Substitutions in an antibody Fv against a DUF2442 protein

The target is a DUF2442 domain-containing protein from the Terrabacteria group, possibly a single domain of it: MEYLPCVVQALAGDDFTVYAYFSDGSVRRADIKPLIEQGGVFAQLSDEDFFSSRLTVMNGAVAWDVAGNHDETSCVDLDPWNMYETCECVADPLAEDAA

The starting antibody is: VH: DVQLQESGPSLVKPSQTLSLTCSVTGDSVSRGVWSWIRKFPGNRLEYMGYVNYYGETYYNPSLKSRISITRDTSKNQYYLDLNSVTTEDTATYYCANYSLPYWGQGTLVTVSA VL: DIVLTQSPATLSVTPGNSVSLSCRASQSVLMSLHWYQQKSHESPRLLIKYASELESGIPSRFSGSGSGTDFTLSINSVETEDFGMYFCQQFFLRPATFGGGTKLEIK

Predicted complex (target, then binder):
Amino acid sequence: MEYLPCVVQALAGDDFTVYAYFSDGSVRRADIKPLIEQGGVFAQLSDEDFFSSRLTVMNGAVAWDVAGNHDETSCVDLDPWNMYETCECVADPLAEDAA
Amino acid sequence: DVQLQESGPSLVKPSQTLSLTCSVTGDSVSRGVWSWIRKFPGNRLEYMGYVNYYGETYYNPSLKSRISITRDTSKNQYYLDLNSVTTEDTATYYCANYSLPYWGQGTLVTVSA
Amino acid sequence: DIVLTQSPATLSVTPGNSVSLSCRASQSVLMSLHWYQQKSHESPRLLIKYASELESGIPSRFSGSGSGTDFTLSINSVETEDFGMYFCQQFFLRPATFGGGTKLEIK
Repeated sequence: MEYLPCVVQALAGDDFTVYAYFSDGSVRRADIKPLIEQGGVFAQLSDEDFFSSRLTVMNGAVAWDVAGNHDETSCVDLDPWNMYETCECVADPLAEDAA
Repeated sequence: DVQLQESGPSLVKPSQTLSLTCSVTGDSVSRGVWSWIRKFPGNRLEYMGYVNYYGETYYNPSLKSRISITRDTSKNQYYLDLNSVTTEDTATYYCANYSLPYWGQGTLVTVSA
Repeated sequence: DIVLTQSPATLSVTPGNSVSLSCRASQSVLMSLHWYQQKSHESPRLLIKYASELESGIPSRFSGSGSGTDFTLSINSVETEDFGMYFCQQFFLRPATFGGGTKLEIK
């Protein structure tokens, strides 16, 4: 049985980008803009300030707390295994190169 | 060679708690992510929730106030408790690993007065 | 929740013919869709993962295609062992959800 990492930190990037930091130390990058443009539950994230300010981690997953009250039944919630398996693995955007 | 086997009562009365056990062999419950899924009459499947490596849980919001998933690593088992059941909870209940190639055989639970 | 709508509900086929089963999502799930087979008195069996990846041990007559909201499972030259229920499942957003199923039966 494989280890299934969970998300420990989420960081909003530019232009509706999310960086998910996983418990194994890896980082995944997801581009949410196309999903917002296609509508559905992501349409409510179309304001970039709202996108950034409501981004959080809930139960080991990237989520948007759209109601602002940590109500799991009303959040937009990405499956963490799906992100780990399908999103681009990237270098830590907050890291600096060693001199 | 991971195997999962559901066990528990086949008949539960309305308003009671449905309690099921999944026994896992071939891997440790402390190392995986373990799910409960149910199939209603008429073949509708519902993902109920899971427990992860750290003992943290995720529950389908439709069940959040009624569901509990726990584990006992010393017995290599994990459990489903579903409170306040009604006849609408009559279903075949499966335990499964989160990455999905391993499913138990399923156990039919009937909720009837 | 993401609703997955499968069609047709029942598909009658003579063994040796080919079929296609449809799964439509209420919003995009990108490529994050699995296909399962469930025969009578058995647990579900994973056939296709990530819309198009054939699971190890599954016959090559099974194939998957599609992305976004429209997905297809194809069975080339149906065999008698293929009769049963077929479900799609998305795992892009939590909770994971399943389609209502397509019953494949002998004509």

The site takes in the target's N-terminus, helical residues such as Leu35, Phe42 and Trp81, and loops around Asn59 and Asp77. Antibody residues carry VH or VL and are numbered sequentially along each chain; unprefixed residues are the target's. Every structure and effect on binding here is computed, not measured. Each candidate is compared with the parent sequence, the best design up to that point.

1. Does the VH Y53F/Y54L variant hold on to the target more tightly? Seemingly not; its predicted grip loosens greatly. In the parent, VH Tyr53 packs against Tyr3 and Leu4 and hydrogen-bonds to the Leu4 backbone, while VH Tyr54 rests on Cys6. With both hydroxyls and one ring gone, no reliable pose emerges.

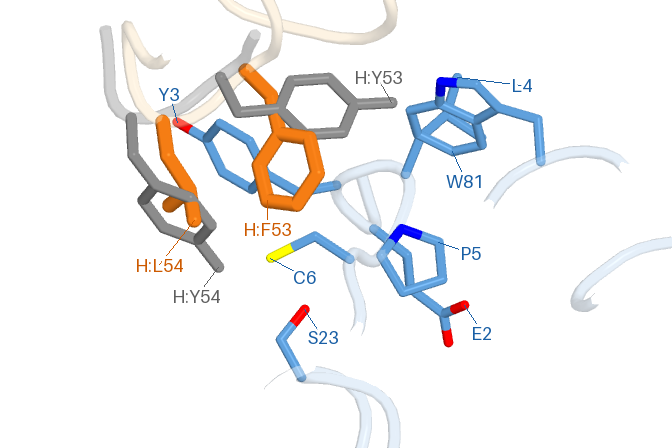
VH Y53F/Y54L near Tyr3, Leu4 and Cys6, with old side chains gray, new ones orange and target residues blue. Only one of the repeated predictions is pictured each time, with dashes for its possible hydrogen bonds; the description keeps to bonds found in a majority of the models.

2. Is the VH S99D/VL S28M/VL L30I/VL L93N variant going to bind worse? Yes, far worse by prediction. The original residues meet Trp81, Gln38, Leu35 and the Phe42/Leu78 patch, respectively. Polar groups against nonpolar surfaces may hurt, but the candidate cannot be placed confidently and no single cause stands out.

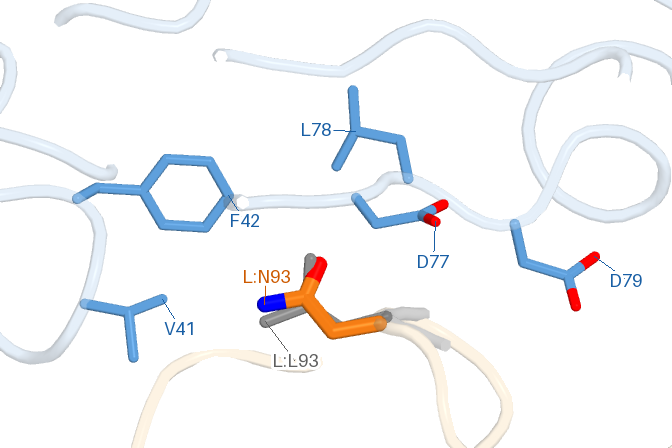
VL L93N, overlaid on the parent's pose, near Phe42 and Leu78.

3. True or false: VH Y53F alone would cost some binding. True; the predicted loss is large, and the pose becomes uncertain. Phenylalanine lacks only the hydroxyl, which suggests that this parent depends on its hydrogen bond to the Leu4 backbone.

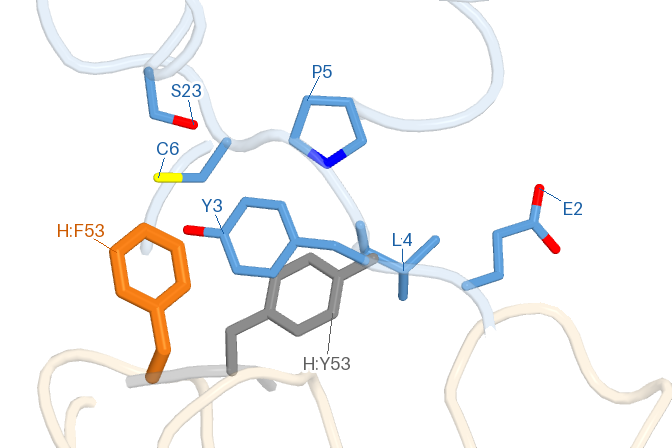
VH Y53F beside Tyr3 and Leu4.

4. Does VH Y50I reduce affinity? Yes, predicted affinity falls sharply, with no dependable pose. VH Tyr50 only grazes Asn59 and Pro80, so its contacts do not explain the drop.

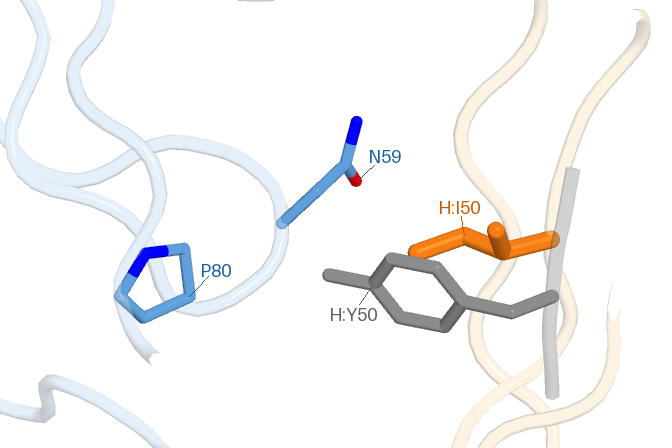
VH Y50I near Asn59 and Pro80.

5. Does the VL F92Y/L93N variant bind more tightly than the parent sequence? No; computed binding is much weaker. The original pair covers Leu35, Phe42 and Leu78. Both substitutions bring polarity to this greasy patch, a plausible reason why the candidate finds no convincing pose.

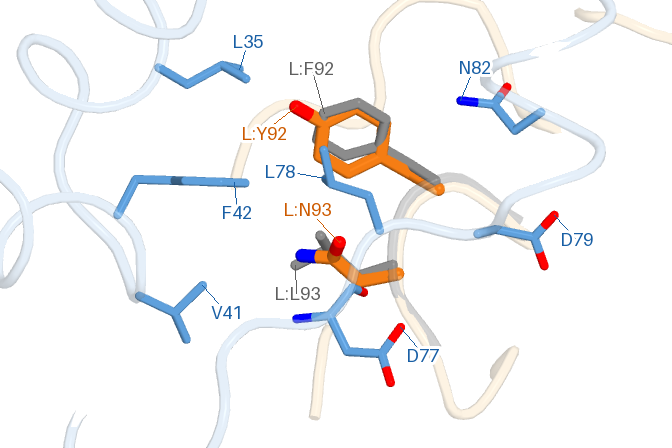
VL F92Y/L93N, overlaid on the parent's pose, near Leu35, Phe42 and Leu78.

6. Is predicted binding worse or better with VL Y50D? Much worse, and the placement is unreliable. VL Tyr50 lies against Thr86. Aspartate is probably too short to replace the ring and may be repelled by nearby Glu85.

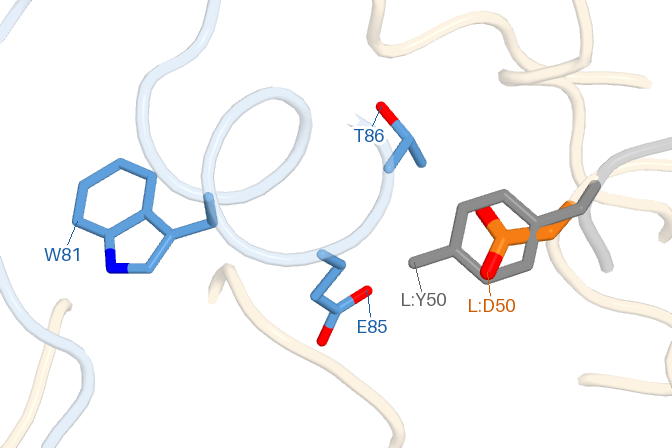
VL Y50D near Glu85 and Thr86.

7. Does the VH E56I variant hold on more tightly? Seemingly yes; its predicted grip improves. The glutamate makes no lasting contact, whereas isoleucine packs against Asn59. Shedding a negative charge may also help against this acidic target. VH Tyr54 gains a hydrogen bond to Ser23, though some packing on Met1 and Trp81 is lost. This becomes the parent sequence.

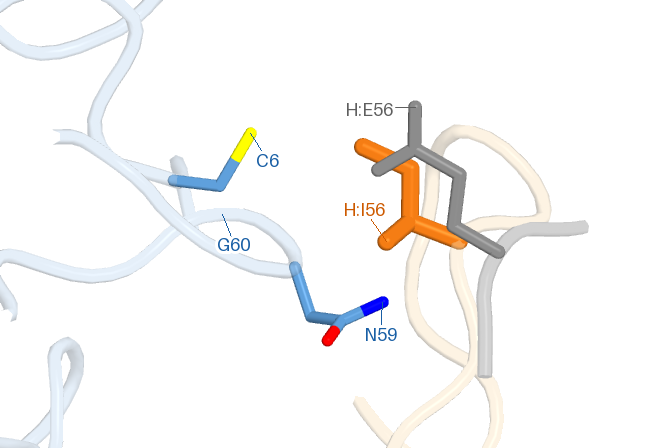
VH E56I near Cys6, Asn59 and Gly60.

8. Is the VH R31S/V33T variant going to bind worse? No, it is expected to bind better. VH Ser31 settles against Met1, which arginine only brushes, and VH Thr33 keeps valine's contact with Leu4. VH Asp27, Tyr98 and Leu100 also gain packing along the target's N-terminus, suggesting a closer fit there. Both substitutions are carried forward.

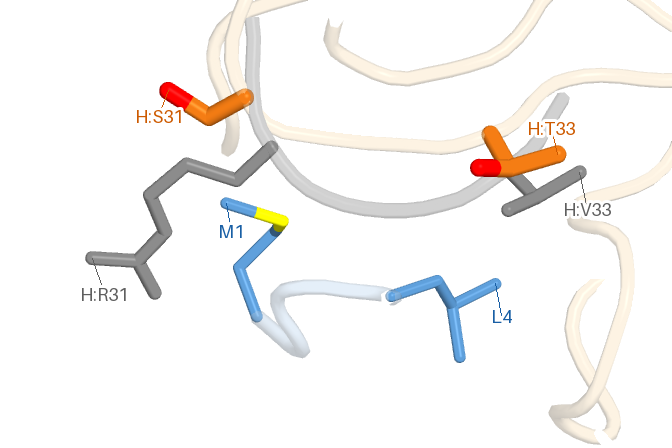
VH R31S/V33T beside Met1 and Leu4.

9. True or false: VL F92Y alone would cost some binding. True, and the computed loss is large. Tyrosine keeps the contacts with Leu35, Phe42 and Leu78 and the backbone hydrogen bond with Asp79, but VH loses contacts with Met1, Tyr3 and Leu4. Perhaps accommodating a hydroxyl at this nonpolar patch shifts the whole antibody.

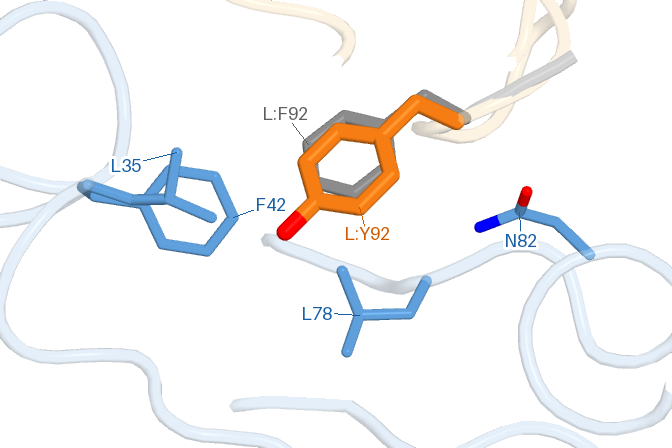
VL F92Y among Leu35, Phe42 and Leu78.

10. Does VH Y98L/VL S28L reduce affinity? Yes, predicted affinity drops steeply. VH Tyr98 packs on Leu4 and Trp81 and hydrogen-bonds to Asp79; leucine sustains none of this, and other N-terminal contacts fade. VL Leu28 adds packing on Leu35 and Gln38, so the missing tyrosine is the likelier cause.

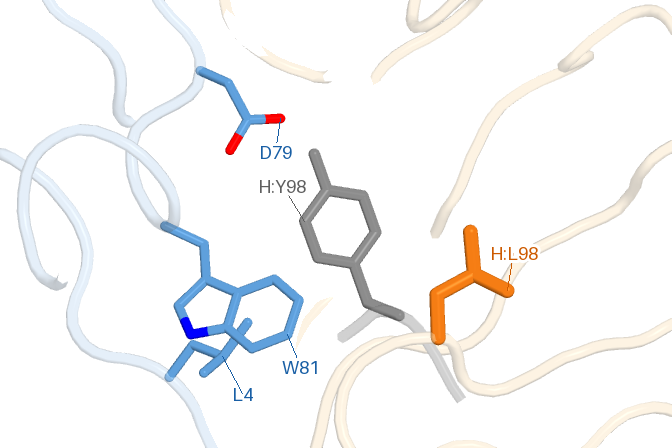
VH Y98L near Leu4, Asp79 and Trp81.

11. Does the VH L100F/VL S32G variant bind more tightly than the parent sequence? No; modelled binding is far weaker. VH Phe100 fails to keep leucine's contact with Glu2, and VL Gly32 has no hydroxyl to continue serine's hydrogen bond to Asn82. Either loss could be responsible.

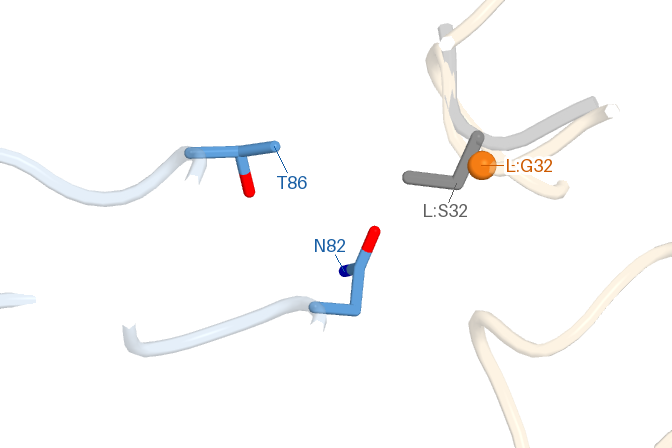
VL S32G near Asn82 and Thr86.

12. Is predicted binding worse or better with VH G32W/S99L? Worse. VH Trp32 only skims Glu2 and Tyr3 despite its size, and VH Leu99 meets Trp81 as serine does. VL Arg94 gains packing on Pro80, but contacts with Tyr3, Leu78 and Glu85 are lost elsewhere, so the added bulk may disturb the fit.

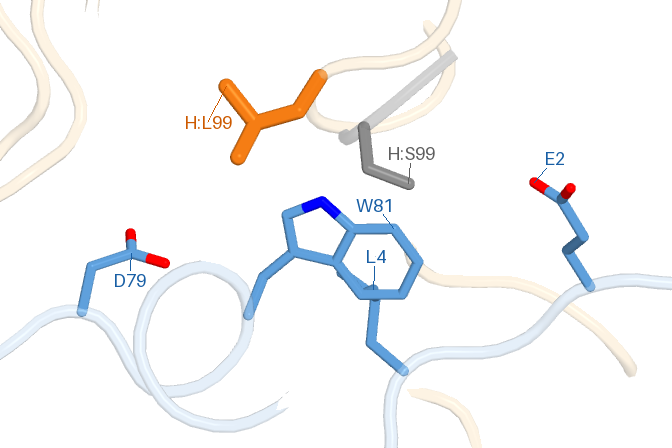
VH S99L near Leu4, Asp79 and Trp81.

13. Does the VL F92Y/R94N variant hold on more tightly? Seemingly not; its predicted grip loosens drastically, leaving no trustworthy pose. VL Arg94 forms a salt bridge with Asp77 and hydrogen-bonds to the backbone of Met58 and Asn59. Asparagine lacks that charge and reach, but F92Y is already damaging alone, so the arginine's share is unclear.

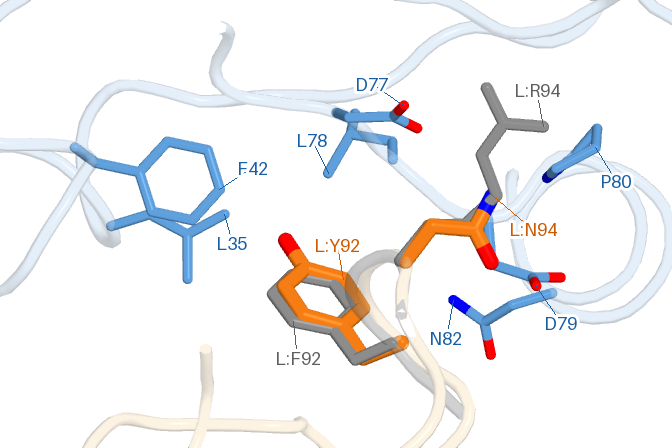
VL F92Y/R94N, overlaid on the parent's pose, near Phe42, Asp77 and Asp79.

14. Is the VH S31Y/VL F92L variant going to bind worse? Yes, the prediction is worse. VH Tyr31 simply keeps the Met1 contact. VL Leu92 retains Leu35, Leu78 and the backbone bond with Asp79 but misses Phe42, while VL Leu93 leaves Leu78. Thinner nonpolar packing may outweigh a regained hydrogen bond from VL Ser28 to Gln38.

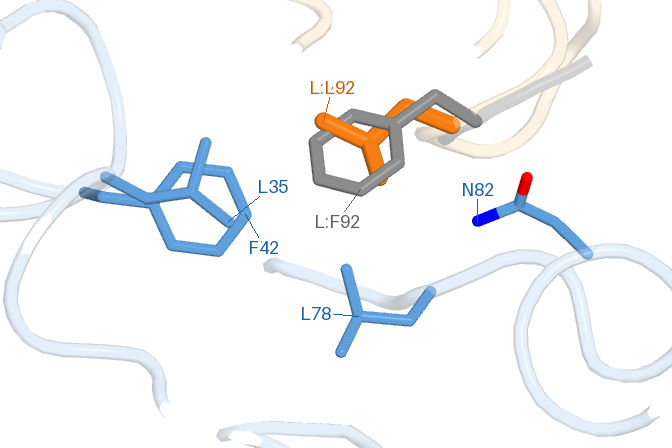
VL F92L among Leu35, Phe42 and Leu78.

15. True or false: VH Y53F/VL F91N would cost some binding. False; it gains predicted binding. VL Asn91 hydrogen-bonds to Asn82, which phenylalanine scarcely touches, and VL Tyr50 gains a hydrogen bond to Glu85. VH Phe53 still packs on Tyr3. In this parent VH Tyr53 no longer bonds to Leu4, which may be why its hydroxyl is now dispensable. The pair joins the parent sequence.

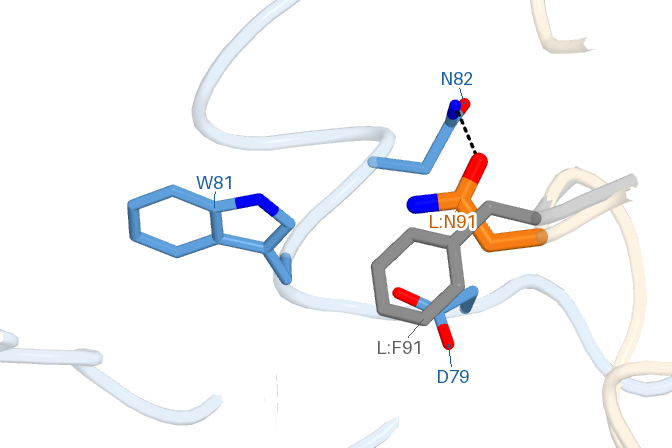
VL F91N near Asp79, Trp81 and Asn82.

16. Does VH I56P/VH T57I/VL L30D/VL F92L reduce affinity? No, predicted affinity increases. VH Pro56 packs on Cys6 and Gly60 instead of Asn59, and VH Ile57 gives up threonine's backbone hydrogen bond to Asn59. VH Asn52 now bonds to the Leu4 backbone, and VH Tyr54 replaces VH Phe53 against Tyr3. VL Asp30 keeps the Leu35 contact, while VL Leu92 covers Leu35 and Phe42 but not Leu78. Proline may reshape its loop favorably, though the credit cannot be divided. All four are kept.

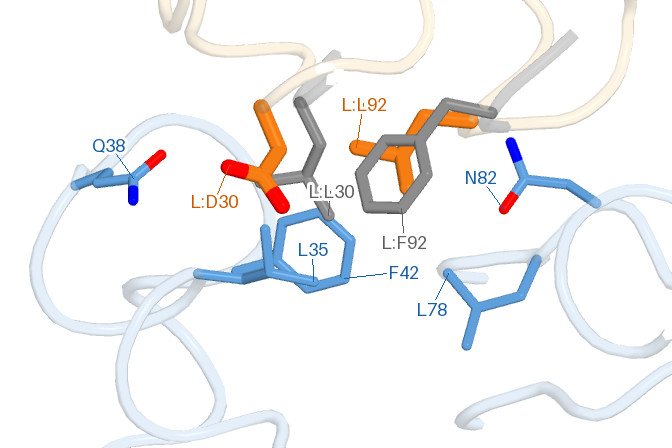
VL L30D/F92L near Leu35, Gln38 and Phe42.

17. Does the VL S28T/R94P variant bind more tightly than the parent sequence? No; expected binding is much weaker. VL Thr28 preserves the Gln38 hydrogen bond and adds packing on Phe42. VL Pro94 still touches Asp77 and Asp79 but loses the salt bridge and the bonds to Met58 and Asn59. Lacking an amide hydrogen, it also drops the backbone bond with Asp77, making it the probable cause.

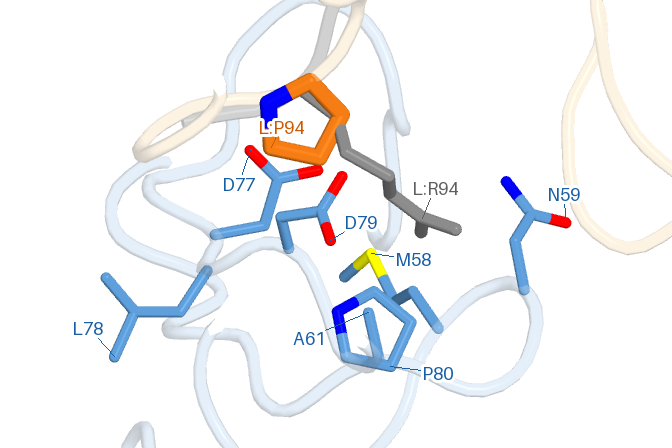
VL R94P near Met58, Asn59 and Asp77.

18. Is predicted binding worse or better with VH S31V/VH I57Y/VL S28A/VL R94V? Worse. VL Val94 keeps the backbone bond with Asp77, perhaps softening the loss relative to proline, but lacks arginine's salt bridge and side-chain hydrogen bonds. VL Ala28 cannot hydrogen-bond to Gln38, and neither new VH residue makes a firm contact.

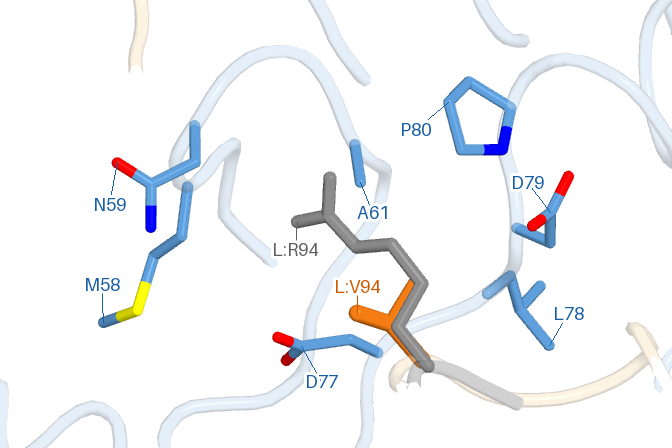
VL R94V near Met58, Asn59 and Asp77.

The best design is candidate 16, predicted to bind far better than the start, with a confidently modelled interface. It carries VH R31S/V33T/Y53F/E56P/T57I and VL L30D/F91N/F92L: VH: DVQLQESGPSLVKPSQTLSLTCSVTGDSVSSGTWSWIRKFPGNRLEYMGYVNFYGPIYYNPSLKSRISITRDTSKNQYYLDLNSVTTEDTATYYCANYSLPYWGQGTLVTVSA VL: DIVLTQSPATLSVTPGNSVSLSCRASQSVDMSLHWYQQKSHESPRLLIKYASELESGIPSRFSGSGSGTDFTLSINSVETEDFGMYFCQQNLLRPATFGGGTKLEIK

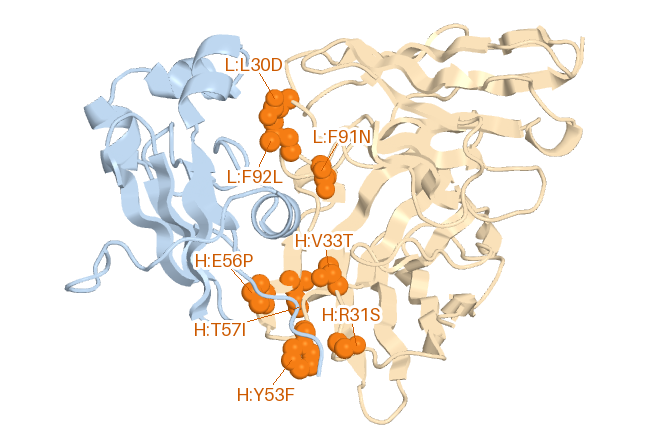
The final complex, with the target pale blue, the antibody pale orange and side chains that differ from the start as orange spheres.

What does this target want from a binder? The predictions favor an interface centered on the third VL loop. VL Arg94 supplies a long, positive side chain for Asp77 and the Met58/Asn59 backbone; every candidate replacing it fares worse, although none changes it alone. Nonpolar residues at VL 92 and 93 cover Leu35 and Phe42, with phenylalanine or, in some combinations, leucine at 92. Small polar groups suit the neighboring residues: VL Ser32 and Asn91 for Asn82, and VL Ser28 for Gln38. VL Tyr50 serves Glu85 and Thr86.

On VH, the predictions favor Tyr98 and a small Ser99 against Trp81, isoleucine or proline at 56, retention of Tyr50, and a hydrogen-bonding partner for the Leu4 backbone, supplied by Tyr53 at the start and Asn52 at the end. They argue against tyrosine at VL 92, aspartate at VL 50, and losing polar contacts without replacing them. As VH Y53F shows, a substitution that is costly in one parent can be part of a predicted gain in another.